# Shaping a nanobody against ribonuclease VapC

The starting design is a 113-residue nanobody with no reliably predicted position on its target, the ribonuclease VapC from Methylocystis. Every structure and outcome here is a computed view of the interface, not a laboratory measurement.

Target sequence: MFVDTSAIVAILCGEDDAAELAGRLASAERRFTSPVVRLEACMVLALKLDITPAQANALFEDFLDEAHVSITPINDKIGVLAVACFESYGKGRHPARLNLGDCLSYACAKAYRSALLFKEDDFSQTDVETTSARARNDPQS

Starting nanobody: DVQLQASGGGSVQAGGSLRLSCVASQNLSTNWIWGWYRQVPGSQRERVALIGKSFIYYAGSVEGRFTISRDNAKNSIYLQMNNLKPEDSAVYYCRAFYIGTYWGQGTQVTVSS

The predicted pose of the binder on its target:
């Protein structure tokens, strides 16, 4: 399961759906996120909590350790997938209106054939799996 | 289900001190973030202080006067409020959040000029 910025912020700020998102995260066999999600989450946490980005990063590290979430690097293959995501679902091109970070999160989930955990509805208008269940390559799945 | 119990509010003259306490009914792991919030009637609830595993935050209006602390063995946090001002008068709420959120009931702080 790839964990997007919106889900991490919801969990760490204790938003109304934090318990549901945390339960879905805990049910996954494998949990990962990206370096871009680290930056985005820290920027949002710094604003929402009125703390420094360094303090927000300490919160983010505590979350990774407790939730057993790993950081996976973004390579150029993910970059190519992100461009294709923007063409299909991008802001100004599709009702999903995916931004830079959304396209990279989508691309990471696709590259590792993983479900995406998020709060915002933008991904609900895409072909990405939105559950903790692993996506299968077999049409019978 | 976790319940938070806030206490230690009261009336004091300007320049005085109060100590607030908040106790959880169950042990919360060290990754839970605890905080104190305050609300004046007709205003939005504002964040006063936070304590996490690896950081502490204070609102600019209370920095240097208020001290948040945590006792994990007692499932408790405290707010030491020194040099109180009339503008510190509010209902104070404790909160614990991480993979959920819990709020305590308010405790009234009244600072007379």
């Amino acid at each position: 399961m790839f964990v997007d910025t919106s889900a991490i912020v919801a969990i760490l700020c204790g938003e109304d759906d934090a318990a549901e998102l945390a339960g879905r995260l805990a049910s996954a066999e494998r949990r990962f996120t990206s370096p871009v999600v680290r930056l985005e989450a820290c920027m949002v946490l710094a604003l929402k909590l009125d703390i420094t980005p360094a303090q927000a990063n300490a919160l983010f590290e505590d979350f990774l350790d407790e939730a057993h979430v790993s950081i996976t690097p973004i390579n150029d293959k993910i970059g190519v997938l992100a461009v294709a995501c923007f063409e299909s679902y991008g802001k100004g091109r599709h009702p999903a209106r995916l931004n830079l970070g959304d396209c990279l999160s989508y691309a990471c989930a696709k590259a590792y054939r993983s479900a995406l955990l998020f709060k915002e509805d933008d991904f609900s208008q895409t072909d990405v799996e939105t559950t903790s269940a692993r996506a299968r390559n077999d049409p019978q799945s | 289900d976790v319940q938070l119990q806030a206490s230690g509010g009261g009336s004091v003259q300007a320049g005085g001190s109060l100590r607030l306490s908040c106790v959880a009914s169950q042990n919360l792991s060290t990754n839970w973030i605890w905080g104190w919030y305050r609300q004046v009637p007709g205003s939005q609830r504002e964040r006063v202080a936070l304590i996490g595993k690896s950081f502490i935050y204070y609102a600019g209006s209370v920095e240097g006067r208020f001290t948040i602390s945590r006792d994990n063995a007692k499932n408790s946090i405290y707010l030491q409020m020194n040099n109180l001002k009339p503008e510190d008068s509010a209902v104070y709420y404790c909160r614990a959040f991480y993979i959920g959120t819990y709020w305590g009931q308010g405790t009234q702080v009244t600072v007379s000029s």

Residues are numbered sequentially along each chain, not by an antibody scheme, and CDR1 to CDR3 are the nanobody's variable loops. Each step mutates the best nanobody so far, called the parent sequence, and is compared with it.

## Step 1: F97N and Y98Q

What happens when two aromatic residues in CDR3 become polar amides? F97N and Y98Q together are expected to reduce affinity, so the parent sequence stays. Neither design has a dependable placement on VapC, so contacts cannot explain the difference.

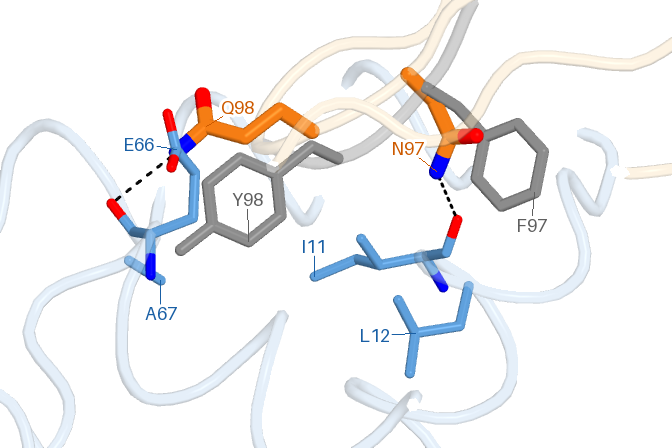
F97N and Y98Q near target I11, L12, E66 and A67, with the old binder overlaid on the new pose, old side chains gray, new ones orange and target residues blue. Only one of the repeated predictions is pictured each time, with dashes for its possible hydrogen bonds; the text counts only contacts that most of the models share.

## Step 2: T30P and T101D

How does the nanobody respond to a proline in CDR1 and an aspartate in CDR3? T30P with T101D is expected to enhance affinity, and both mutations are carried forward.

The nanobody now has a credible placement, with its D101 against G14 in a target loop. Its P30 makes no lasting contact, although proline restricts the backbone and might help shape CDR1. Neither mutation can be credited alone.

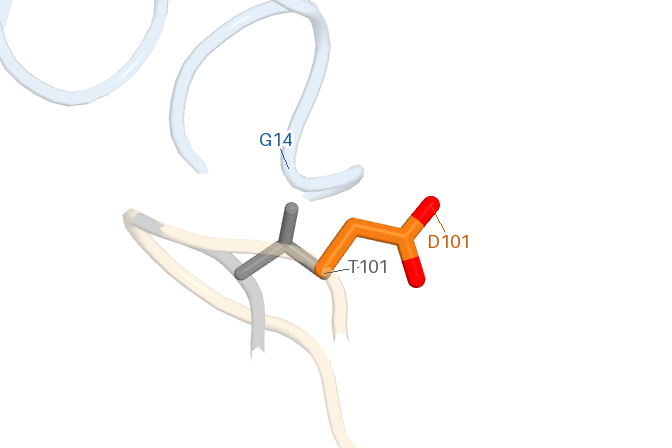
T101D beside target G14.

## Step 3: F55G and G100E

What if CDR2 loses a ring while CDR3 gains an acid? A large drop in affinity is expected from F55G with G100E, and the pair is discarded.

In the parent sequence, F55 rests against target I51, Q55 and L59, while G100 only grazes target G14. The variant has no trustworthy placement. Glycine leaves no side chain to cover that largely hydrophobic patch, but the added glutamate could also contribute.

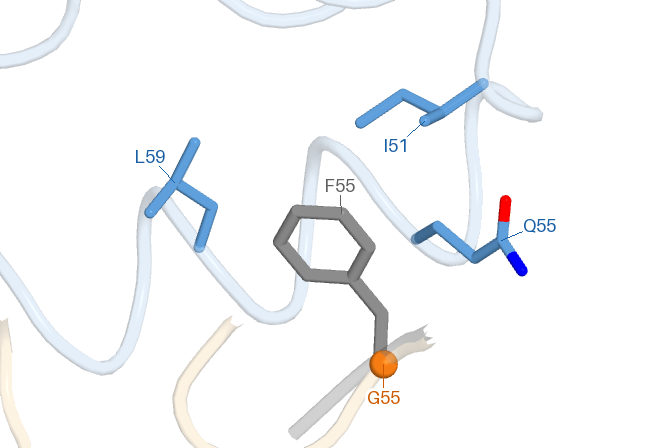
F55G with target I51, Q55 and L59, the variant overlaid on the earlier pose.

## Step 4: N31H

How does histidine compare with asparagine in CDR1? N31H is expected to reduce affinity sharply, so N31 stays.

The nanobody's N31 hydrogen bonds to the backbone of target D62 and to target E66, which it also lies against. With histidine, the complex is no longer predicted reliably. The bulkier ring probably cannot reproduce the small amide's bonding geometry beside this helix.

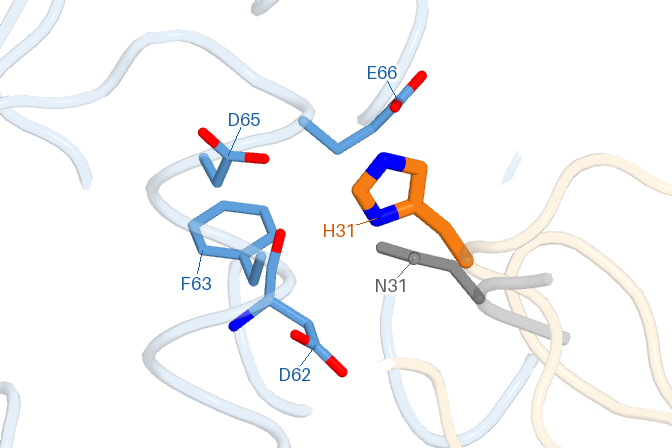
N31H alongside target D62, F63, D65 and E66.

## Step 5: I33L and G100F

What comes of pairing a leucine in CDR1 with a phenylalanine in CDR3? I33L and G100F are expected to reduce affinity greatly, and neither is kept.

The nanobody's I33 sits against target L59, and its G100 lightly brushes target G14. The variant's position is uncertain. Leucine branches differently and may fit less well, or the new ring may disturb CDR3; this step cannot separate the two.

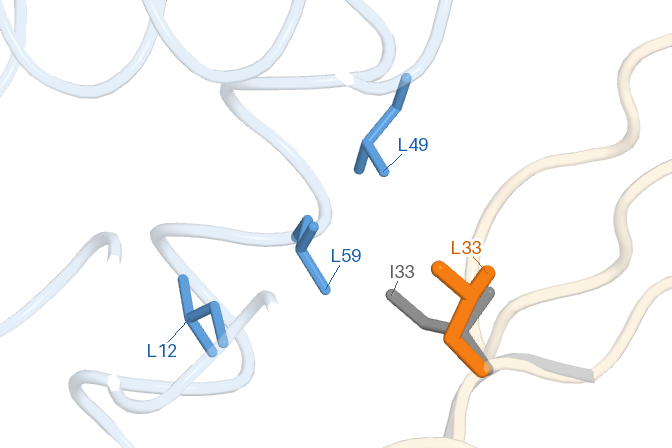
I33L with target L12, L49 and L59, the variant overlaid on the earlier pose.

## Step 6: Y98G and G100A

What follows when CDR3 gives up a tyrosine and gains a methyl group nearby? Expected affinity falls steeply with Y98G and G100A, leaving the parent sequence in place.

The nanobody's Y98 lies against target L12 and E66, hydrogen bonds to E66, and pairs its backbone with that of target G14. The variant finds no convincing placement. Losing a side chain with both hydrophobic and polar roles is a plausible cause, though G100A may share responsibility.

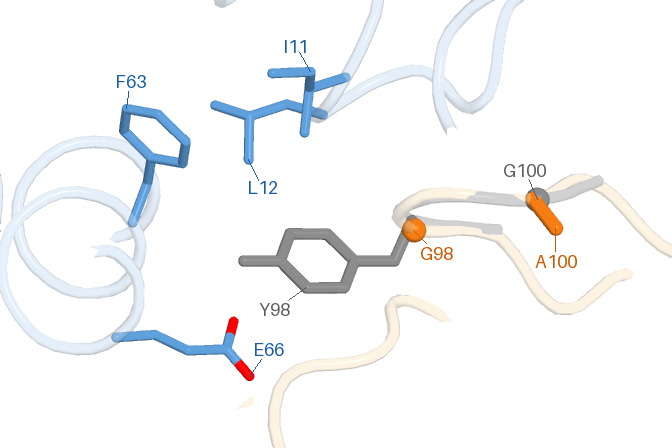
Y98G and G100A with target I11, L12, F63 and E66, the variant overlaid on the earlier pose.

## Step 7: F97Y

What does an added hydroxyl do in CDR3? F97Y is expected to reduce affinity severely and is set aside.

The nanobody's F97 nestles against target C13 and L49, whereas the tyrosine variant cannot be placed with confidence. These nonpolar neighbors may offer the hydroxyl neither room nor a good hydrogen bond partner.

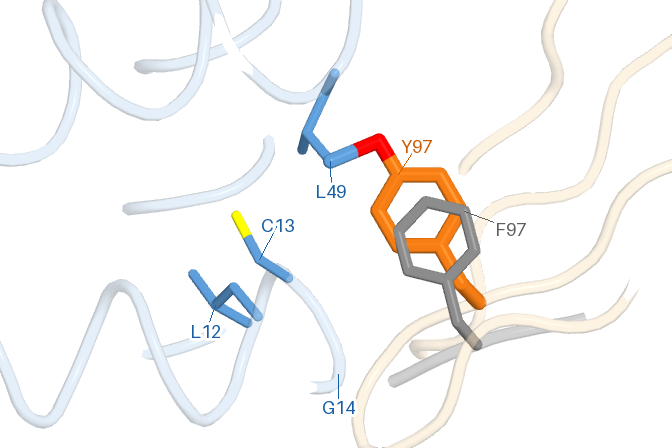
F97Y among target L12, C13, G14 and L49.

## Step 8: Y57I

How does a branched aliphatic residue fare in place of a CDR2 tyrosine? Y57I is expected to enhance affinity greatly, and it enters the parent sequence.

The old Y57 hydrogen bonds to target D50 and leans on D50 and I51, while I57 keeps only the I51 contact. The nanobody's framework residue R47 also loses contact with target K48 and L49, and its K53 eases away from target D62. These losses do not explain the gain, though a smaller side chain may let CDR2 settle more comfortably.

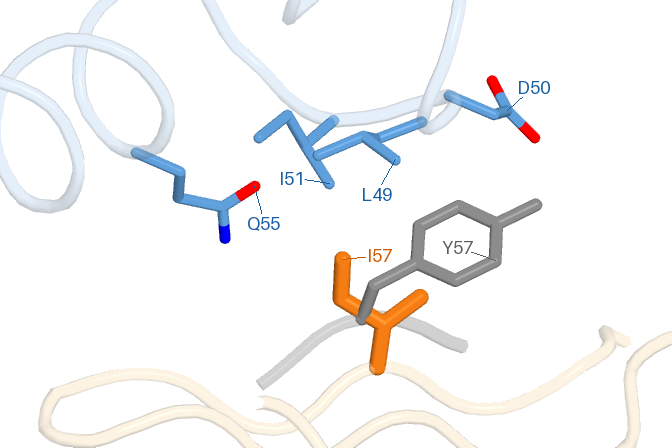
Y57I near target L49, D50, I51 and Q55.

## Step 9: I99L and D101E

What is the effect of two conservative swaps in CDR3? Together, I99L and D101E are expected to reduce affinity markedly, so both are dropped.

The nanobody's I99 contacts target A19 and A22, with a backbone hydrogen bond to A19; L99 merely skims that area. Likewise, E101 only grazes target G14, where D101 sits snugly. Some contacts form elsewhere, but the nanobody's N31 loses target D62 and its F55 loses target L59. Shape seems to matter here even when charge and hydrophobicity are preserved.

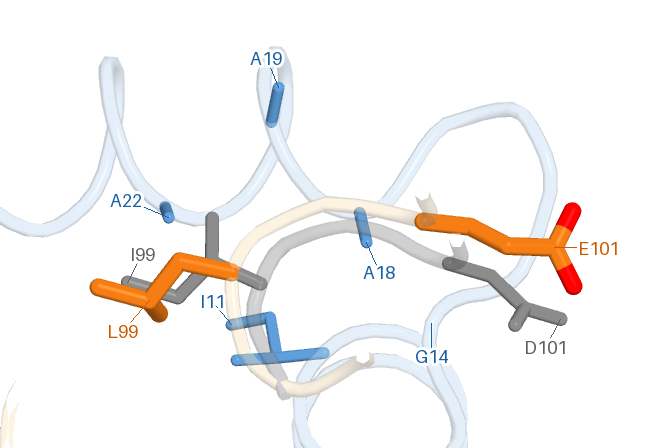
I99L and D101E with target I11, G14, A18, A19 and A22.

## Step 10: K53Y and F97Y

What if tyrosines go into both CDR2 and CDR3? Much lower affinity is expected for K53Y with F97Y, and the parent sequence is retained.

Beforehand, the nanobody's K53 scarcely reaches target D62, and its F97 meets target C13 and L49. Afterward, no dependable arrangement emerges. Step 7 suggests that F97Y could account for this, so the effect of K53Y is unknown.

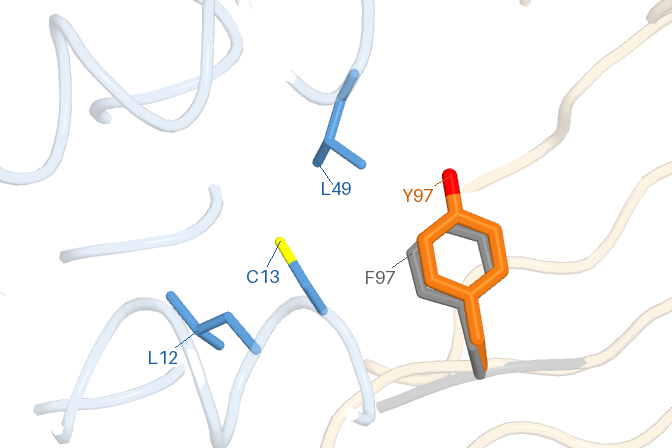
F97Y with target L12, C13 and L49, the variant overlaid on the earlier pose.

## Step 11: F97L

How does leucine compare with the ring at this CDR3 position? F97L is expected to reduce affinity by a wide margin, so F97 remains.

L97 still meets target C13 but no longer reaches L49. Although CDR2 picks up some contacts, the nanobody's S29 loses its hydrogen bond to target E66, and its Y98 stops resting on that residue. Hydrophobicity alone appears insufficient without the ring's reach.

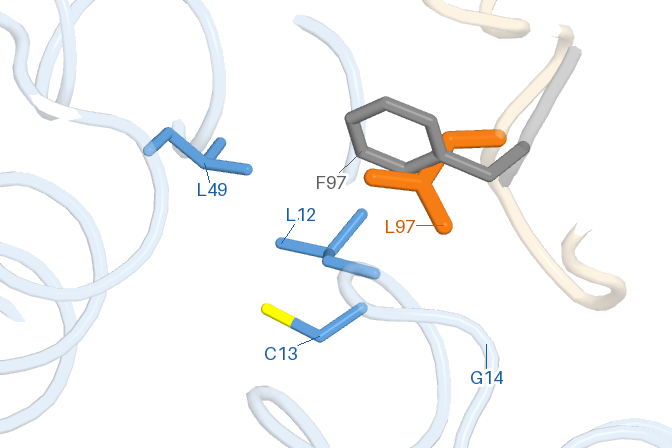
F97L among target L12, C13, G14 and L49.

## Step 12: F55V

What happens when valine replaces the CDR2 phenylalanine? F55V is expected to enhance affinity and is carried forward.

Where F55 covers target I51, Q55 and L59, V55 sits on A58 and L59. The nanobody's S54 gains hydrogen bonds to target D62 and its I57 reaches target Q55, while CDR1 gives up contacts with target D62 and E66. Unlike glycine, valine preserves hydrophobic contact, and it may let CDR2 sit better along the helix.

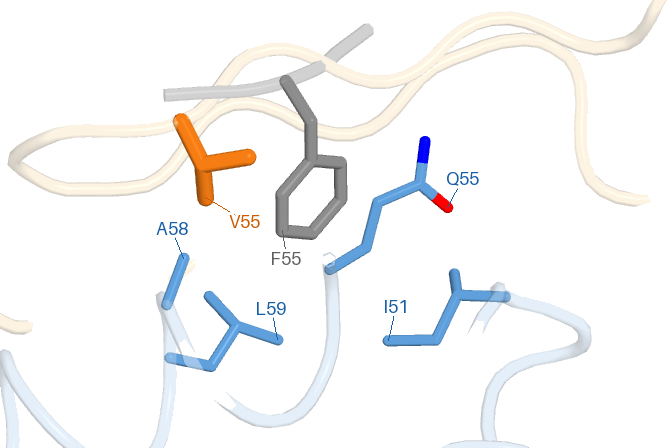
F55V beside target I51, Q55, A58 and L59.

## Step 13: I99F

What does an aromatic ring do in place of the CDR3 isoleucine? Reduced affinity is expected from I99F, which is not adopted.

In the current parent sequence, I99 touches target A18 and A22 and makes a backbone hydrogen bond with target I11. F99 instead touches I11 and A22, and its backbone bonds to A19. The nanobody's Y98 exchanges target I11 for F63. The contacts give no clear cause, though the ring may crowd its neighbor.

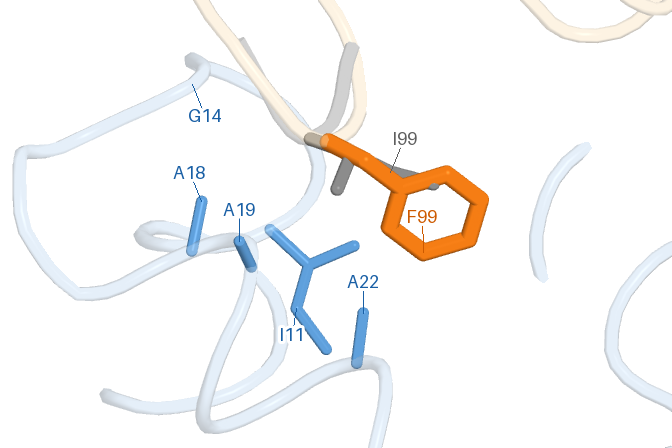
I99F with target I11, G14, A18, A19 and A22.

## Step 14: G100W

What if the CDR3 glycine becomes the largest residue? G100W is expected to leave affinity about the same, and the parent sequence keeps glycine.

G100 hardly meets target G14, while W100 lies against target A19. The position evidently has room for bulk, but extra contact brings no clear benefit. This also cautions against blaming position 100 for the paired results in steps 3, 5 and 6.

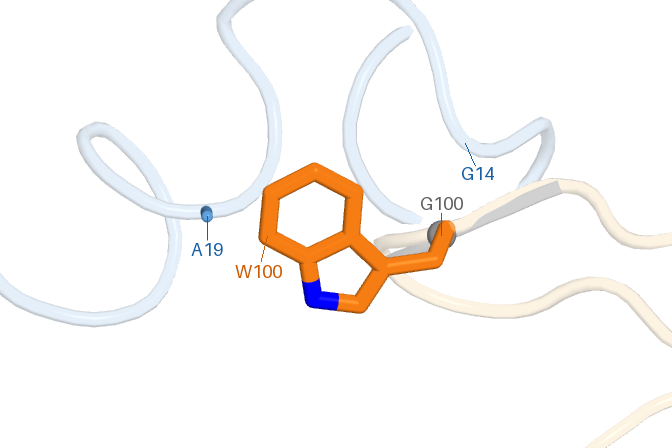
G100W near target G14 and A19.

## Step 15: V55M and I57N

How does CDR2 fare with a flexible hydrophobic residue and a small amide? V55M and I57N are expected to enhance affinity, and both join the parent sequence.

M55 keeps valine's contacts with target A58 and L59 and adds I51 and Q55. N57 stays against target I51 and Q55 and adds a hydrogen bond to Q55. In CDR1, S29 and N31 regain their bonds to target E66 and D62, respectively, although Y98 in CDR3 loses target I11. Broader coverage and the new polar bond may both help, but neither mutation is tested alone.

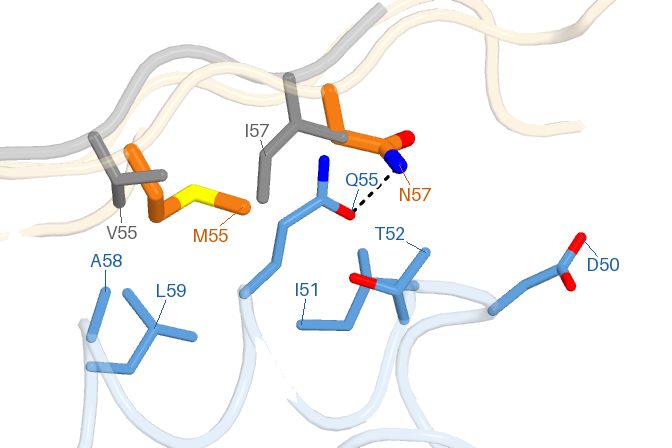
V55M and I57N with target D50, I51, T52, Q55, A58 and L59.

## Step 16: F97W

What does a larger ring system do at CDR3 position 97? F97W is expected to reduce affinity, so phenylalanine is kept.

W97 retains target C13 and L49 and adds a hydrogen bond to the backbone of target L12. However, the nanobody loses the bonds from its S29 to target E66 and from its I99 to target I11, and its Y98 shifts from target F63 to I11. Accommodating tryptophan appears to cost more than its new bond returns.

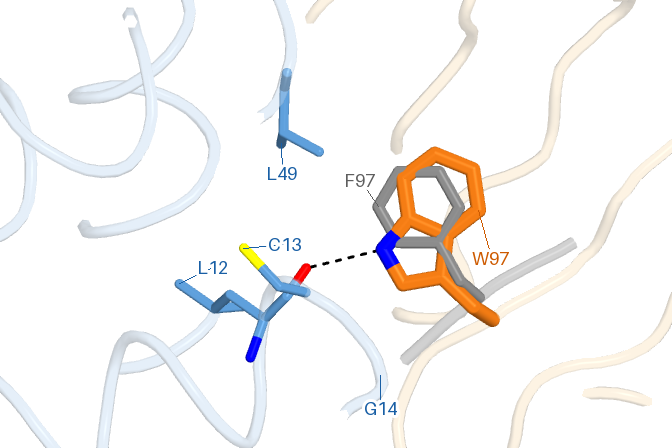
F97W among target L12, C13, G14 and L49.

## Step 17: N31S

How does serine compare with the CDR1 asparagine? Expected affinity is essentially unchanged by N31S, and the parent sequence stands.

N31 bonds to the backbone of target D62 and touches D62 and E66, whereas S31 touches and bonds to E66. The nanobody's S29 and Y98 lose their own bonds to E66, and Y98 leaves target F63. Given the histidine result, this position seems to suit small polar residues.

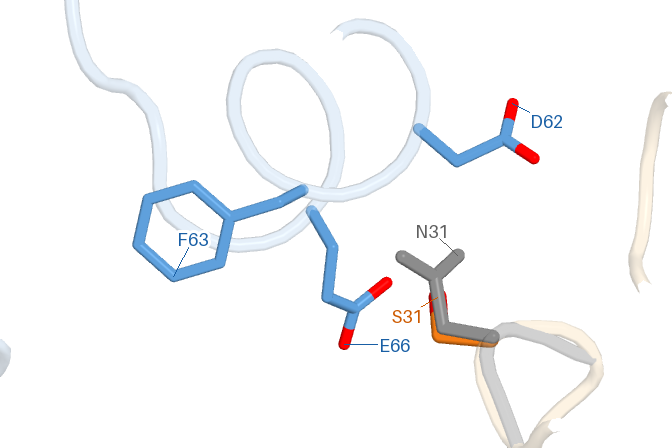
N31S alongside target D62, F63 and E66.

## The resulting design

The best design comes from step 15 and carries T30P, F55M, Y57N and T101D relative to the start. Its interface is confidently predicted, and its expected affinity is far higher than that of the starting nanobody.

Final nanobody: DVQLQASGGGSVQAGGSLRLSCVASQNLSPNWIWGWYRQVPGSQRERVALIGKSMINYAGSVEGRFTISRDNAKNSIYLQMNNLKPEDSAVYYCRAFYIGDYWGQGTQVTVSS

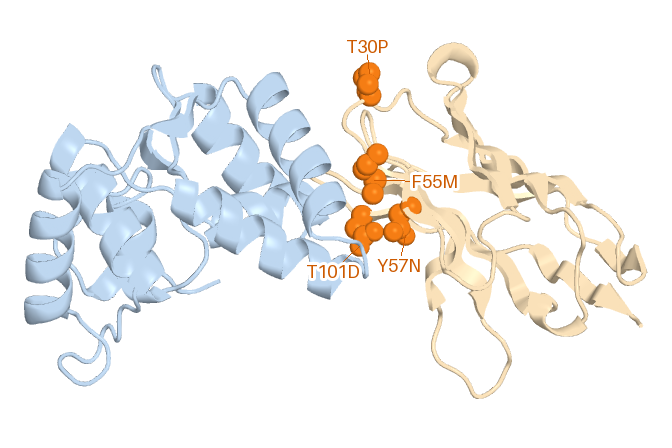
The whole final complex, with the target pale blue, the binder pale orange and side chains that differ from the start as orange spheres.

## What VapC wants from a binder

In CDR3, the predictions favor closely fitted hydrophobic residues. Phenylalanine at 97 spans target C13 and L49, tyrosine at 98 covers target L12 and F63 while bonding to E66, and isoleucine at 99 lies on target A19 and A22. D101, beside target G14, is favored together with P30 in CDR1.

Along the target helix bearing Q55 and L59, the predictions favor a nonaromatic hydrophobic residue at nanobody position 55 and something smaller than tyrosine at 57, with methionine and asparagine the best pair tried. The nanobody's I33 also covers target L59.

The target's acidic residues take polar partners in the modelled complex. The nanobody's S29, S54 and a small polar residue at 31 meet target D62 and E66, while its R47 and K53 form salt bridges with target D50 and D65, respectively.

The predictions argue against histidine at 31, phenylalanine at 99, and tyrosine, leucine or tryptophan at 97. Stripping the side chain from 55 or 98 also looks unfavorable, though that evidence comes from paired mutations. Overall, they favor side chains that fit alongside their neighbors over those that simply add contacts.